The starting design was a 93-residue minibinder set against the phosphodiesterase YfcE from Planctomycetota.

Target sequence: MRYAILGDIHSNLAALEAVLDVVDAEGIEAIVQVGDVVGYGAAPAEVIEVLRARQALVVKGNHDAACVGELDSRLFNADARAGVRYTTKQLGRTDLRWLADLPMTAHQEHFSLSHGTLDRPERFDYIQNTADADPSLDVMDRPVCFVGHTHVPVTIMRLLDAPNRTSYTIERTVDLSESTVALVNVGSVGQPRDEDPRAAYAIYDTETTRVEMRRVEYDIEREAARIIGAGLPKILADRLFLGF

Starting design: SYSKKDILEKMKRAIKSYKKSLEKIDYMFINSDQLKAFAEQAEFNPELHEKLKELYKFFEKNGRASKNNKKQMKELKRLIKLLEELIEELEEQ

A model of the two together, with the target as the first chain:
């Protein structure tokens, strides 16, 4: 079975639509999302409705939690807080309830989902190096955990021939049969931060045990115009062009 | 909502992670948005505020390519060490 693994959409409808056009053309129906559906961007209600219509499996990110009062947005910088305030004004009660009901983690037969870490998902700590991943790798009971949060695609893993060492790869295709456990950051659909502005996502095939890291171009100018027209901080539009 | 103690604990975990990133010759990510938030939260201590602000502006300006710039990496390591020491000192108060 093939899954499209999305993350950090951040209310970017143009990027989400571009990703789903490719996913649909490949006939992939199973969609999962590793959190931060909203925040920063200008189309939060629209992105929520797309994920609901697709019956996507979604876990809660820190921006999702902040928008429903479960995380104190004073922990965010001023630009991110403006995004939270805008989002709460845009969303109706049904959409806010949907965000509030998102689980912190999810577990399927072949994978787990979390936004930041699997061991302490409520902290929303970033996995910024291989050592940061170890506590999550230690508690895994599935061959792979998909995460987001950093907006930077990377695979962190313990290989079968070196199970006591945590290593990483940025290779586009990863064969999970070569590892005991892997933690895969799928990057960001809506706000890439690895200096590649193209929307990032992954395809996981449970039969071949392969993960393919993907990039798709989208109409960044249109999305930037939506952000500016919404009165959100200009930097949130400008950064989309650079992948920052 | 969050006390000074809670803020310092969150900063300490983040700085510890950044320090490990600089010590390991492998994958590294440093989140300038998080650092900007910490600087805003650190207004209670002018020295902590200014050092955190210096750090996030470094990453806003230079991006993630700084990993291969020896001068930038040396300056970043020095700043991270100063932040670690300052946070530990504040926790003892």
């Amino acid at each position: 079975m093939r899954y499209a693994i999305l993350g950090d959409i951040h209310s970017n409808l143009a990027a989400l639509e571009a990703v789903l056009d490719v996913v649909d053309a490949e006939g992939i129906e199973a969609i999962v999302q590793v959190g931060d559906v909203v925040g920063y961007g200008a189309a939060p209600a629209e992105v929520i409705e797309v994920l609901r219509a697709r019956q996507a499996l979604v876990v809660k990110g820190n921006h999702d939690a902040a928008c429903v009062g479960e995380l104190d947005s004073r922990l965010f910088n001023a630009d991110a807080r403006a995004g939270v305030r805008y989002t709460t004004k845009q969303l109706g009660r049904t959409d806010l309830r949907w965000l509030a009901d998102l689980p912190m983690t999810a577990h399927q037969e072949h994978f787990s989902l979390s936004h930041g870490t699997l061991d302490r998902p409520e902290r929303f700590d970033y996995i910024q190096n291989t050592a940061d991943a170890d506590p999550s790798l230690d508690v895994m009971d599935r061959p792979v955990c998909f995460v987001g949060h950093t907006h930077v695609p990377v695979t962190i893993m313990r290989l079968l021939d070196a199970p006591n060492r945590t290593s990483y790869t940025i290779e586009r295709t990863v064969d999970l049969s070569e590892s005991t456990v892997a933690l895969v950051n799928v990057g960001s659909v809506g706000q890439p931060r690895d200096e590649d502005p193209r929307a990032a996502y992954a395809i996981y095939d449970t039969e071949t045990t392969r993960v393919e890291m993907r990039r798709v171009e989208y109409d960044i100018e249109r999305e930037a115009a939506r952000i500016i027209g919404a009165g959100l901080p200009k930097i949130l539009a400008d950064r989309l062009f650079l992948g920052f | 909502s969050y006390s000074k103690k809670d803020i310092l604990e969150k900063m300490k975990r983040a700085i510890k992670s950044y320090k490990k990133s600089l010590e390991k010759i492998d994958y590294m990510f440093i989140n300038s948005d998080q650092l900007k938030a910490f600087a805003e939260q650190a207004e209670f201590n002018p020295e902590l505020h200014e050092k955190l602000k210096e750090l996030y502006k470094f990453f806003e300006k230079n991006g993630r390519a700084s990993k291969n710039n020896k001068k930038q990496m040396k300056e970043l390591k020095r700043l991270i060490k100063l932040l670690e020491e300052l946070i530990e000192e504040l926790e003892e108060q």

The binder's first helix lay across target Leu75, Arg123, Asp125 and the stretch from Gln128 to Asp132. The following loop reached target Val152, Val154 and Tyr168, while the second helix ran along target Leu75 to Arg81 and paired with Arg193 and Arg239. All structures and outcomes here were computed, and none was confirmed by experiment.

The first step put histidine in place of the binder's Ser1, which grazed target Asp72 and Arg74. The sequence containing it was predicted to bind about as tightly as before. Histidine made the same glancing contacts, as might be expected at an exposed chain end, and was not kept.

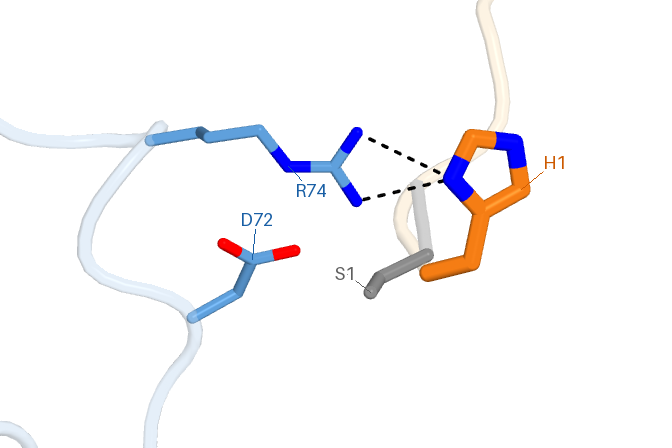
Histidine in place of Ser1 near target Asp72 and Arg74, with the old side chain gray, the new one orange and target residues blue. Here and below, any dashes link polar atoms that lie close in one sampled model; only those that persist from model to model count as bonds in the text.

Next came arginine in place of Lys20, a first-helix residue that brushed target Asn129 and Ala131. Predicted binding was essentially unchanged, so lysine stayed. Arginine formed a salt bridge with target Asp132, but exposed ion pairs often gain little over contact with water.

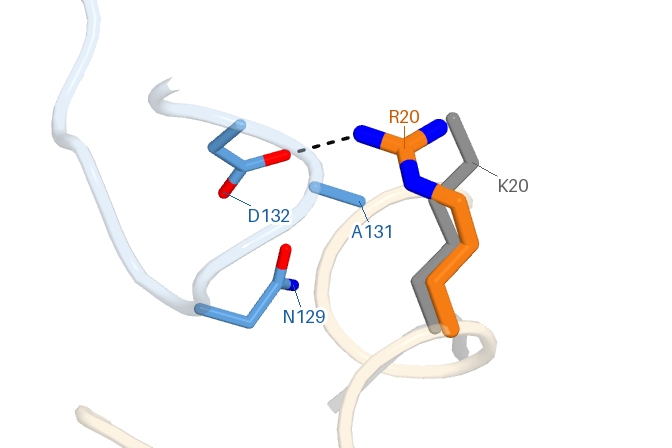
Arginine in place of Lys20, with target Asn129, Ala131 and Asp132.

Arginine was then tried in place of Lys10, which lay just within reach of target Arg123. In a word, the prediction was better, and by a wide margin. Arg10 packed against target Leu75, and the binder's Lys20 settled against target Ala131. The broad, flat end of arginine probably covered the leucine better than lysine could. This variant became the parent sequence.

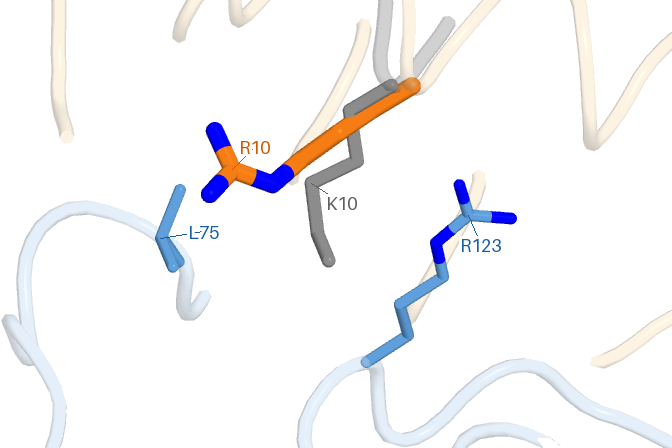
Arginine in place of Lys10, with target Leu75 and Arg123.

The fourth step put aspartate in place of Gly63, a loop residue skimming target Glu195. The resulting sequence was modelled as binding with much the same tightness. Aspartate only grazed target Arg193, apparently too distant for a useful salt bridge, and was left behind.

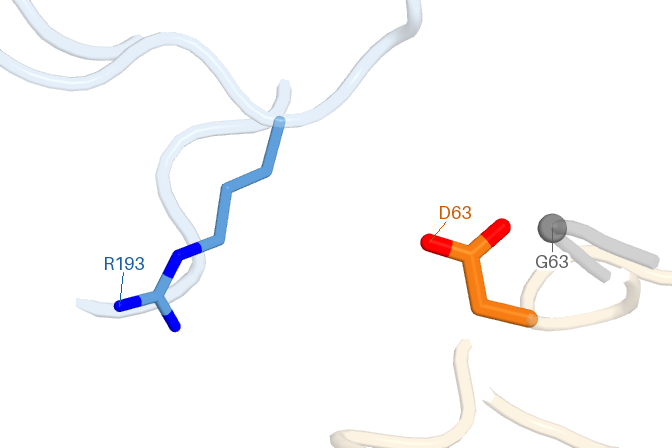
Aspartate in place of Gly63 near target Arg193, with the old binder laid onto the new pose.

Lysine went in place of Arg13, which formed a salt bridge with target Asp125 and packed against target Arg123 despite their like charges. Predicted binding was impaired. Lysine kept the bridge but lost the packing, which suggested that arginine's ability to stack on another arginine mattered beyond its charge.

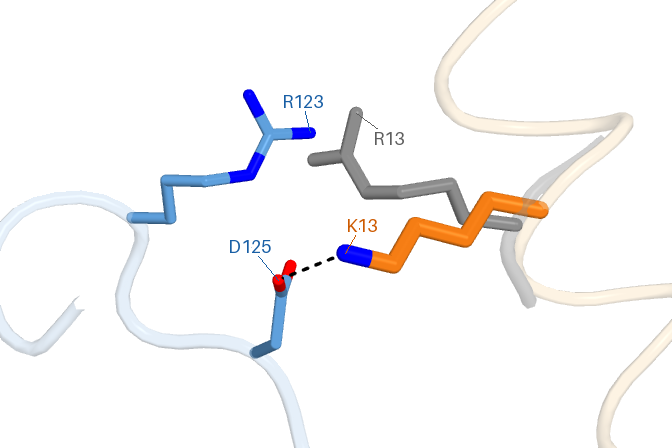
Lysine in place of Arg13, with target Arg123 and Asp125.

The next replacement was leucine in place of Ser17, which hydrogen-bonded to target Gln128 and Asp132 and, through a backbone bond, to Asn129. The computed verdict was much worse. Leucine found no stable contact, and the binder's Arg13 lost its bridge to target Asp125. A bulky hydrophobic group likely pushed the helix off this polar patch.

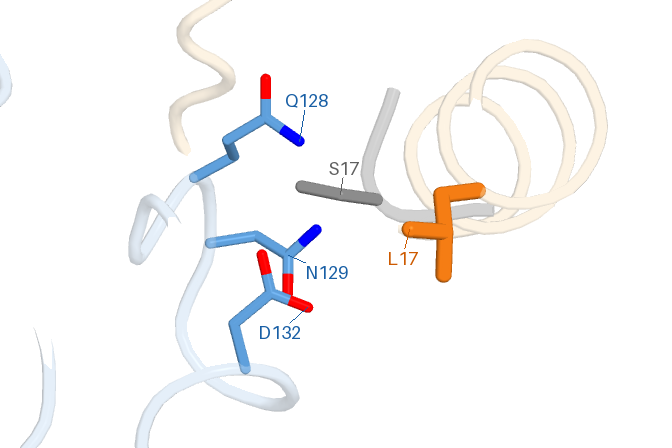
Leucine in place of Ser17, with target Gln128, Asn129 and Asp132.

Glutamate in place of Ser17 altered the same hydrogen-bonding position. This sequence was predicted to bind far more loosely than the parent sequence. Glutamate reproduced none of serine's bonds and brought a negative charge close to target Asp132, so polarity alone seemed insufficient.

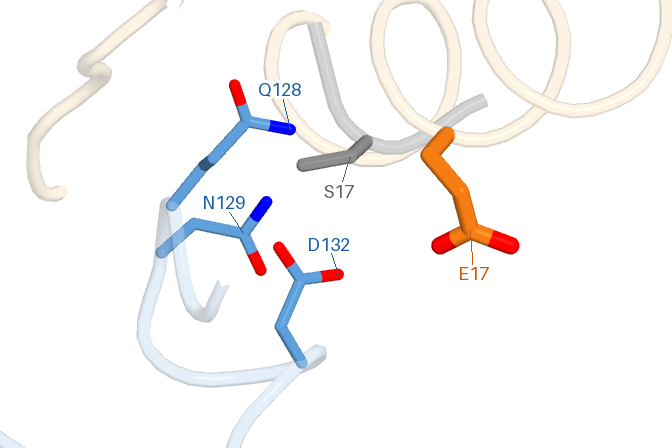
Glutamate in place of Ser17, with target Gln128, Asn129 and Asp132.

Glutamate was also tried in place of Arg10, which rested on target Leu75. Modelled binding was impaired. The shorter, acidic side chain held no lasting contact, consistent with this position needing enough reach to cover the leucine.

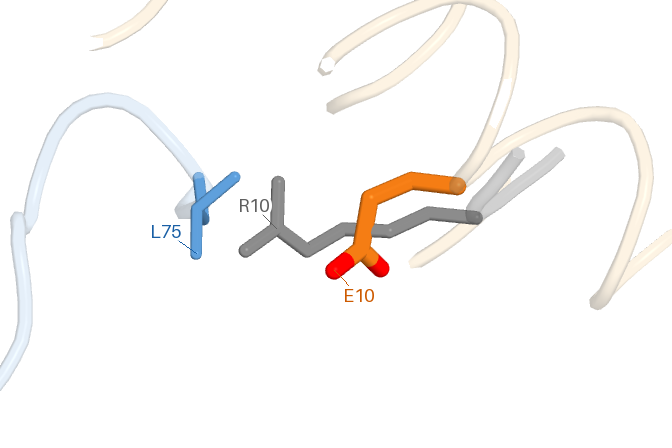
Glutamate in place of Arg10, with target Leu75.

The ninth step put valine in place of Ala37, which sat in the second helix against target Phe76 and Asn77. The prediction came out far worse. Valine kept both contacts and added target Leu75, but the binder's Gln41 lost its hydrogen bond to that leucine's backbone, and Arg13 came off target Arg123. Branching right beside the helix backbone may have disturbed a close fit.

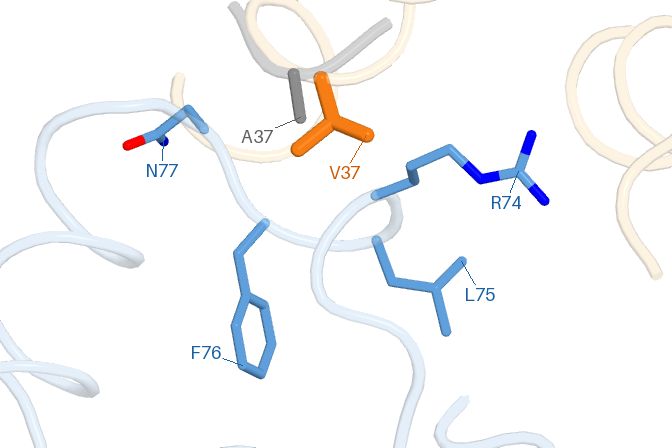
Valine in place of Ala37, with target Arg74, Leu75, Phe76 and Asn77.

Methionine went in place of Asp33, which formed salt bridges with target Arg193 and Arg239 and hydrogen bonds with target Tyr40 and Asn77. The sequence containing it was expected to bind more loosely. The binder adopted a different pose, with methionine against target Gln128, Asn129, Val154 and Ile156. The aspartate had probably fixed the binder's position by engaging the two arginines.

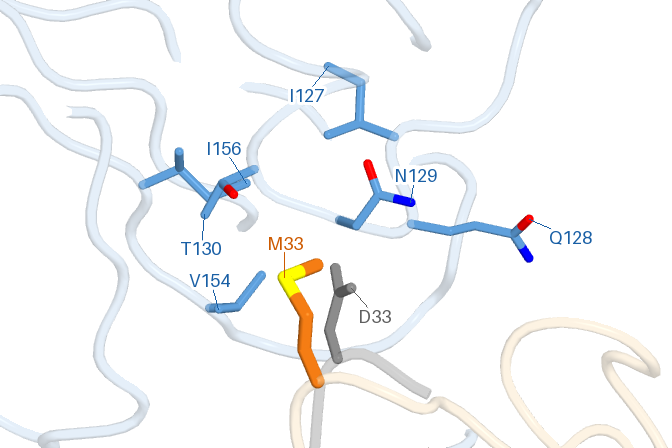
Methionine in place of Asp33 near target Gln128, Asn129, Val154 and Ile156, with the old binder laid onto the new pose.

Serine was then put in place of Tyr18, which in the parent sequence only brushed target Gln128. Predicted binding was impaired. Serine gained a hydrogen bond to that glutamine, so its own contacts did not explain the decline. The aromatic ring may have helped support the binder's fold.

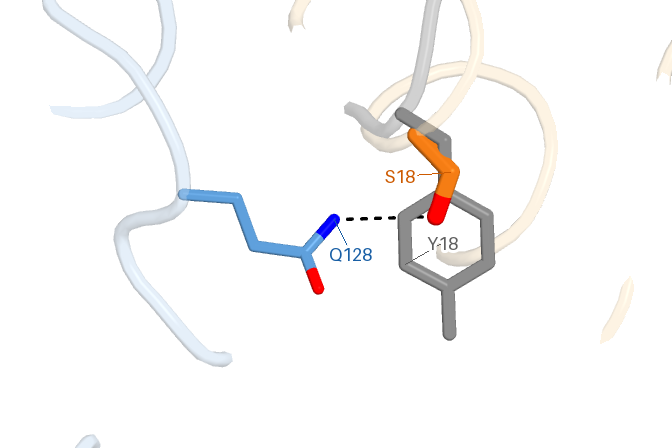
Serine in place of Tyr18, with target Gln128.

The twelfth step put valine in place of Asp26, a loop residue hydrogen-bonded to target Tyr168 through both side chain and backbone. The computed result was much worse. Valine made no steady contact with the target. It could not supply aspartate's side-chain bond and may also have suited the loop's shape poorly.

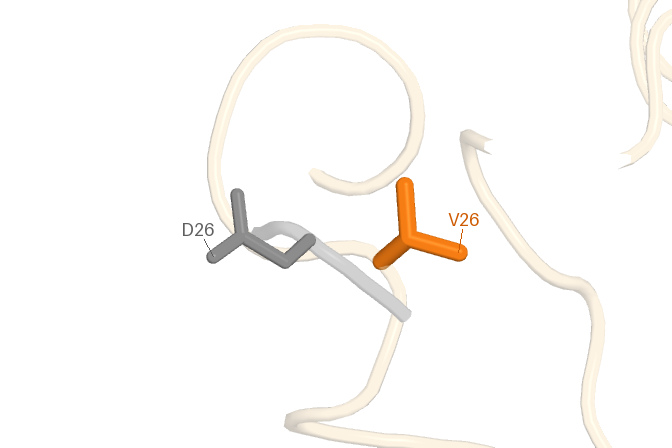
Valine in place of Asp26, with the old binder laid onto the new pose and no target residue close enough to draw.

Valine also went in place of Ser17, the partner of target Gln128, Asn129 and Asp132. This sequence was predicted to bind far more loosely. Valine merely grazed all three. Together with leucine and glutamate, it pointed to a site that needed serine's small size and hydroxyl group.

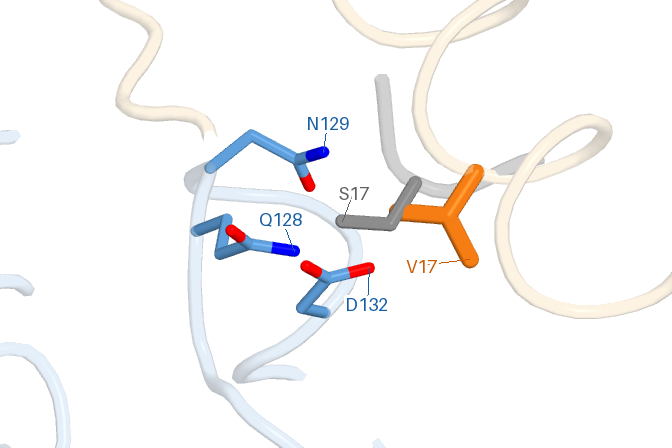
Valine in place of Ser17, with target Gln128, Asn129 and Asp132.

Asparagine was tried in place of Ala37, next to target Phe76 and Asn77. Modelled binding was about unchanged, and alanine stayed. Asparagine packed on target Leu75 and Phe76 and hydrogen-bonded to Asn77, while the binder's Asp33 lost its own bond to Asn77. Extra size was thus tolerable here, and valine's trouble more likely lay in its shape or lack of polarity.

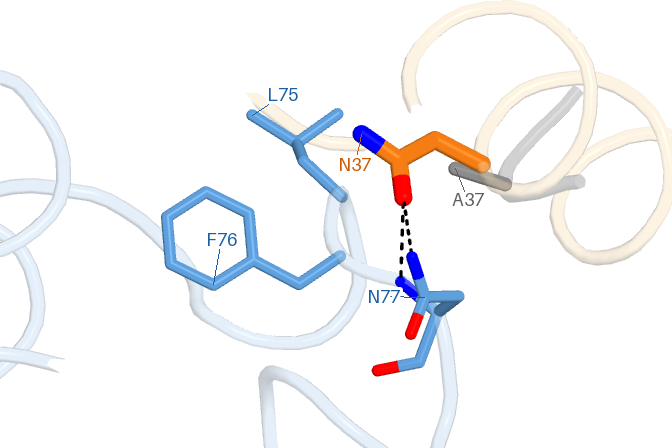
Asparagine in place of Ala37, with target Leu75, Phe76 and Asn77.

Histidine went in place of Phe29, a loop residue then packed against target Val152, Asp194 and Glu195. In a word, the prediction was better. Histidine lay against target Thr150 and Val152, and its backbone hydrogen-bonded to that of target Gln128. Elsewhere, the binder's Asp6 and Ile7 met target Leu75, and Arg10 bonded to the backbone of target Arg123. The smaller, more polar ring may have let the loop seat more comfortably. This variant became the parent sequence.

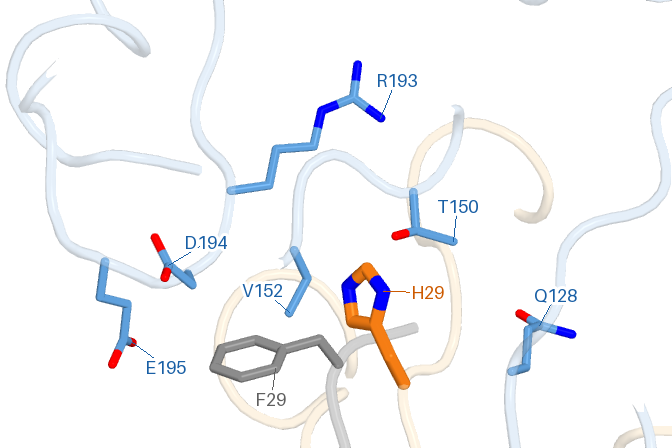
Histidine in place of Phe29, with target Gln128, Thr150, Val152, Asp194 and Glu195.

Histidine was next put in place of Lys24, a loop residue in light contact with target Thr130. The sequence containing it was predicted to bind with similar tightness. The ring rested on target Ala131, apparently too small a contact to matter, and lysine was retained.

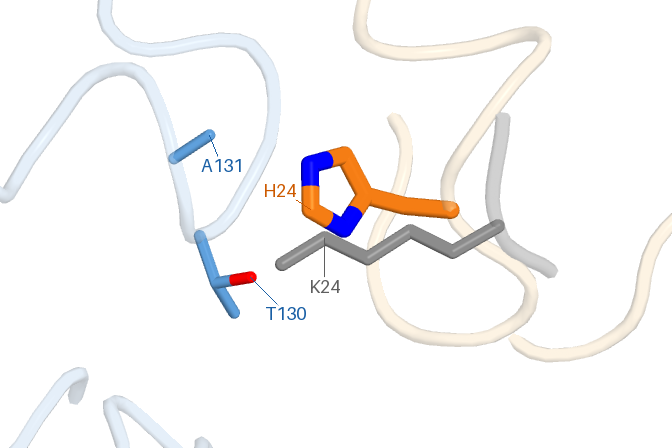
Histidine in place of Lys24, with target Thr130 and Ala131.

Leucine was tried in place of Lys36, which packed on target Asn77 and formed a salt bridge with target Asp79. Predicted binding was severely impaired. Leucine kept the packing but lost the bridge, and the binder's Asp6 and Ile7 slipped off target Leu75. The charge pair probably helped hold the binder in register.

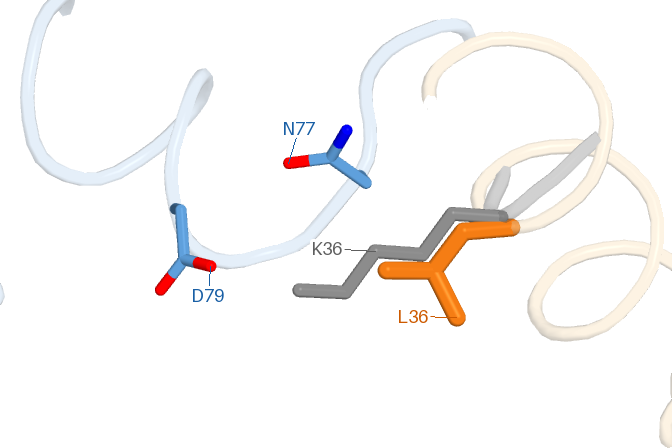
Leucine in place of Lys36, with target Asn77 and Asp79.

The best design carried arginine in place of Lys10 and histidine in place of Phe29. It was predicted to bind far better than the starting design, with a confidently modelled interface.

Final design: SYSKKDILERMKRAIKSYKKSLEKIDYMHINSDQLKAFAEQAEFNPELHEKLKELYKFFEKNGRASKNNKKQMKELKRLIKLLEELIEELEEQ

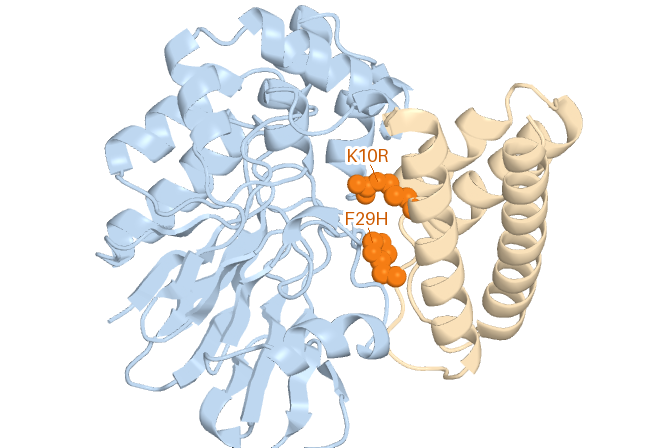
The final complex, with the target pale blue, the binder pale orange and the side chains that differ from the start as orange spheres.

For this target, the predictions favored a mostly polar interface with closely fitted side chains. On the binder's first helix, they favored arginine at 10 to cover target Leu75, arginine at 13 against target Arg123 and Asp125, serine at 17 among target Gln128, Asn129 and Asp132, and tyrosine over serine at 18. In the loop, they favored aspartate at 26 beside target Tyr168 and histidine at 29 against target Thr150 and Val152. On the second helix, they favored aspartate at 33 for target Arg193 and Arg239, lysine at 36 for target Asp79, and alanine or asparagine at 37.

The replacements they disfavored were hydrophobic side chains at binder positions 17, 26, 33 and 36, valine at 37, glutamate at 10 or 17, and lysine at 13. Those tried at positions 1, 20, 24 and 63 made little predicted difference, even when they added a contact.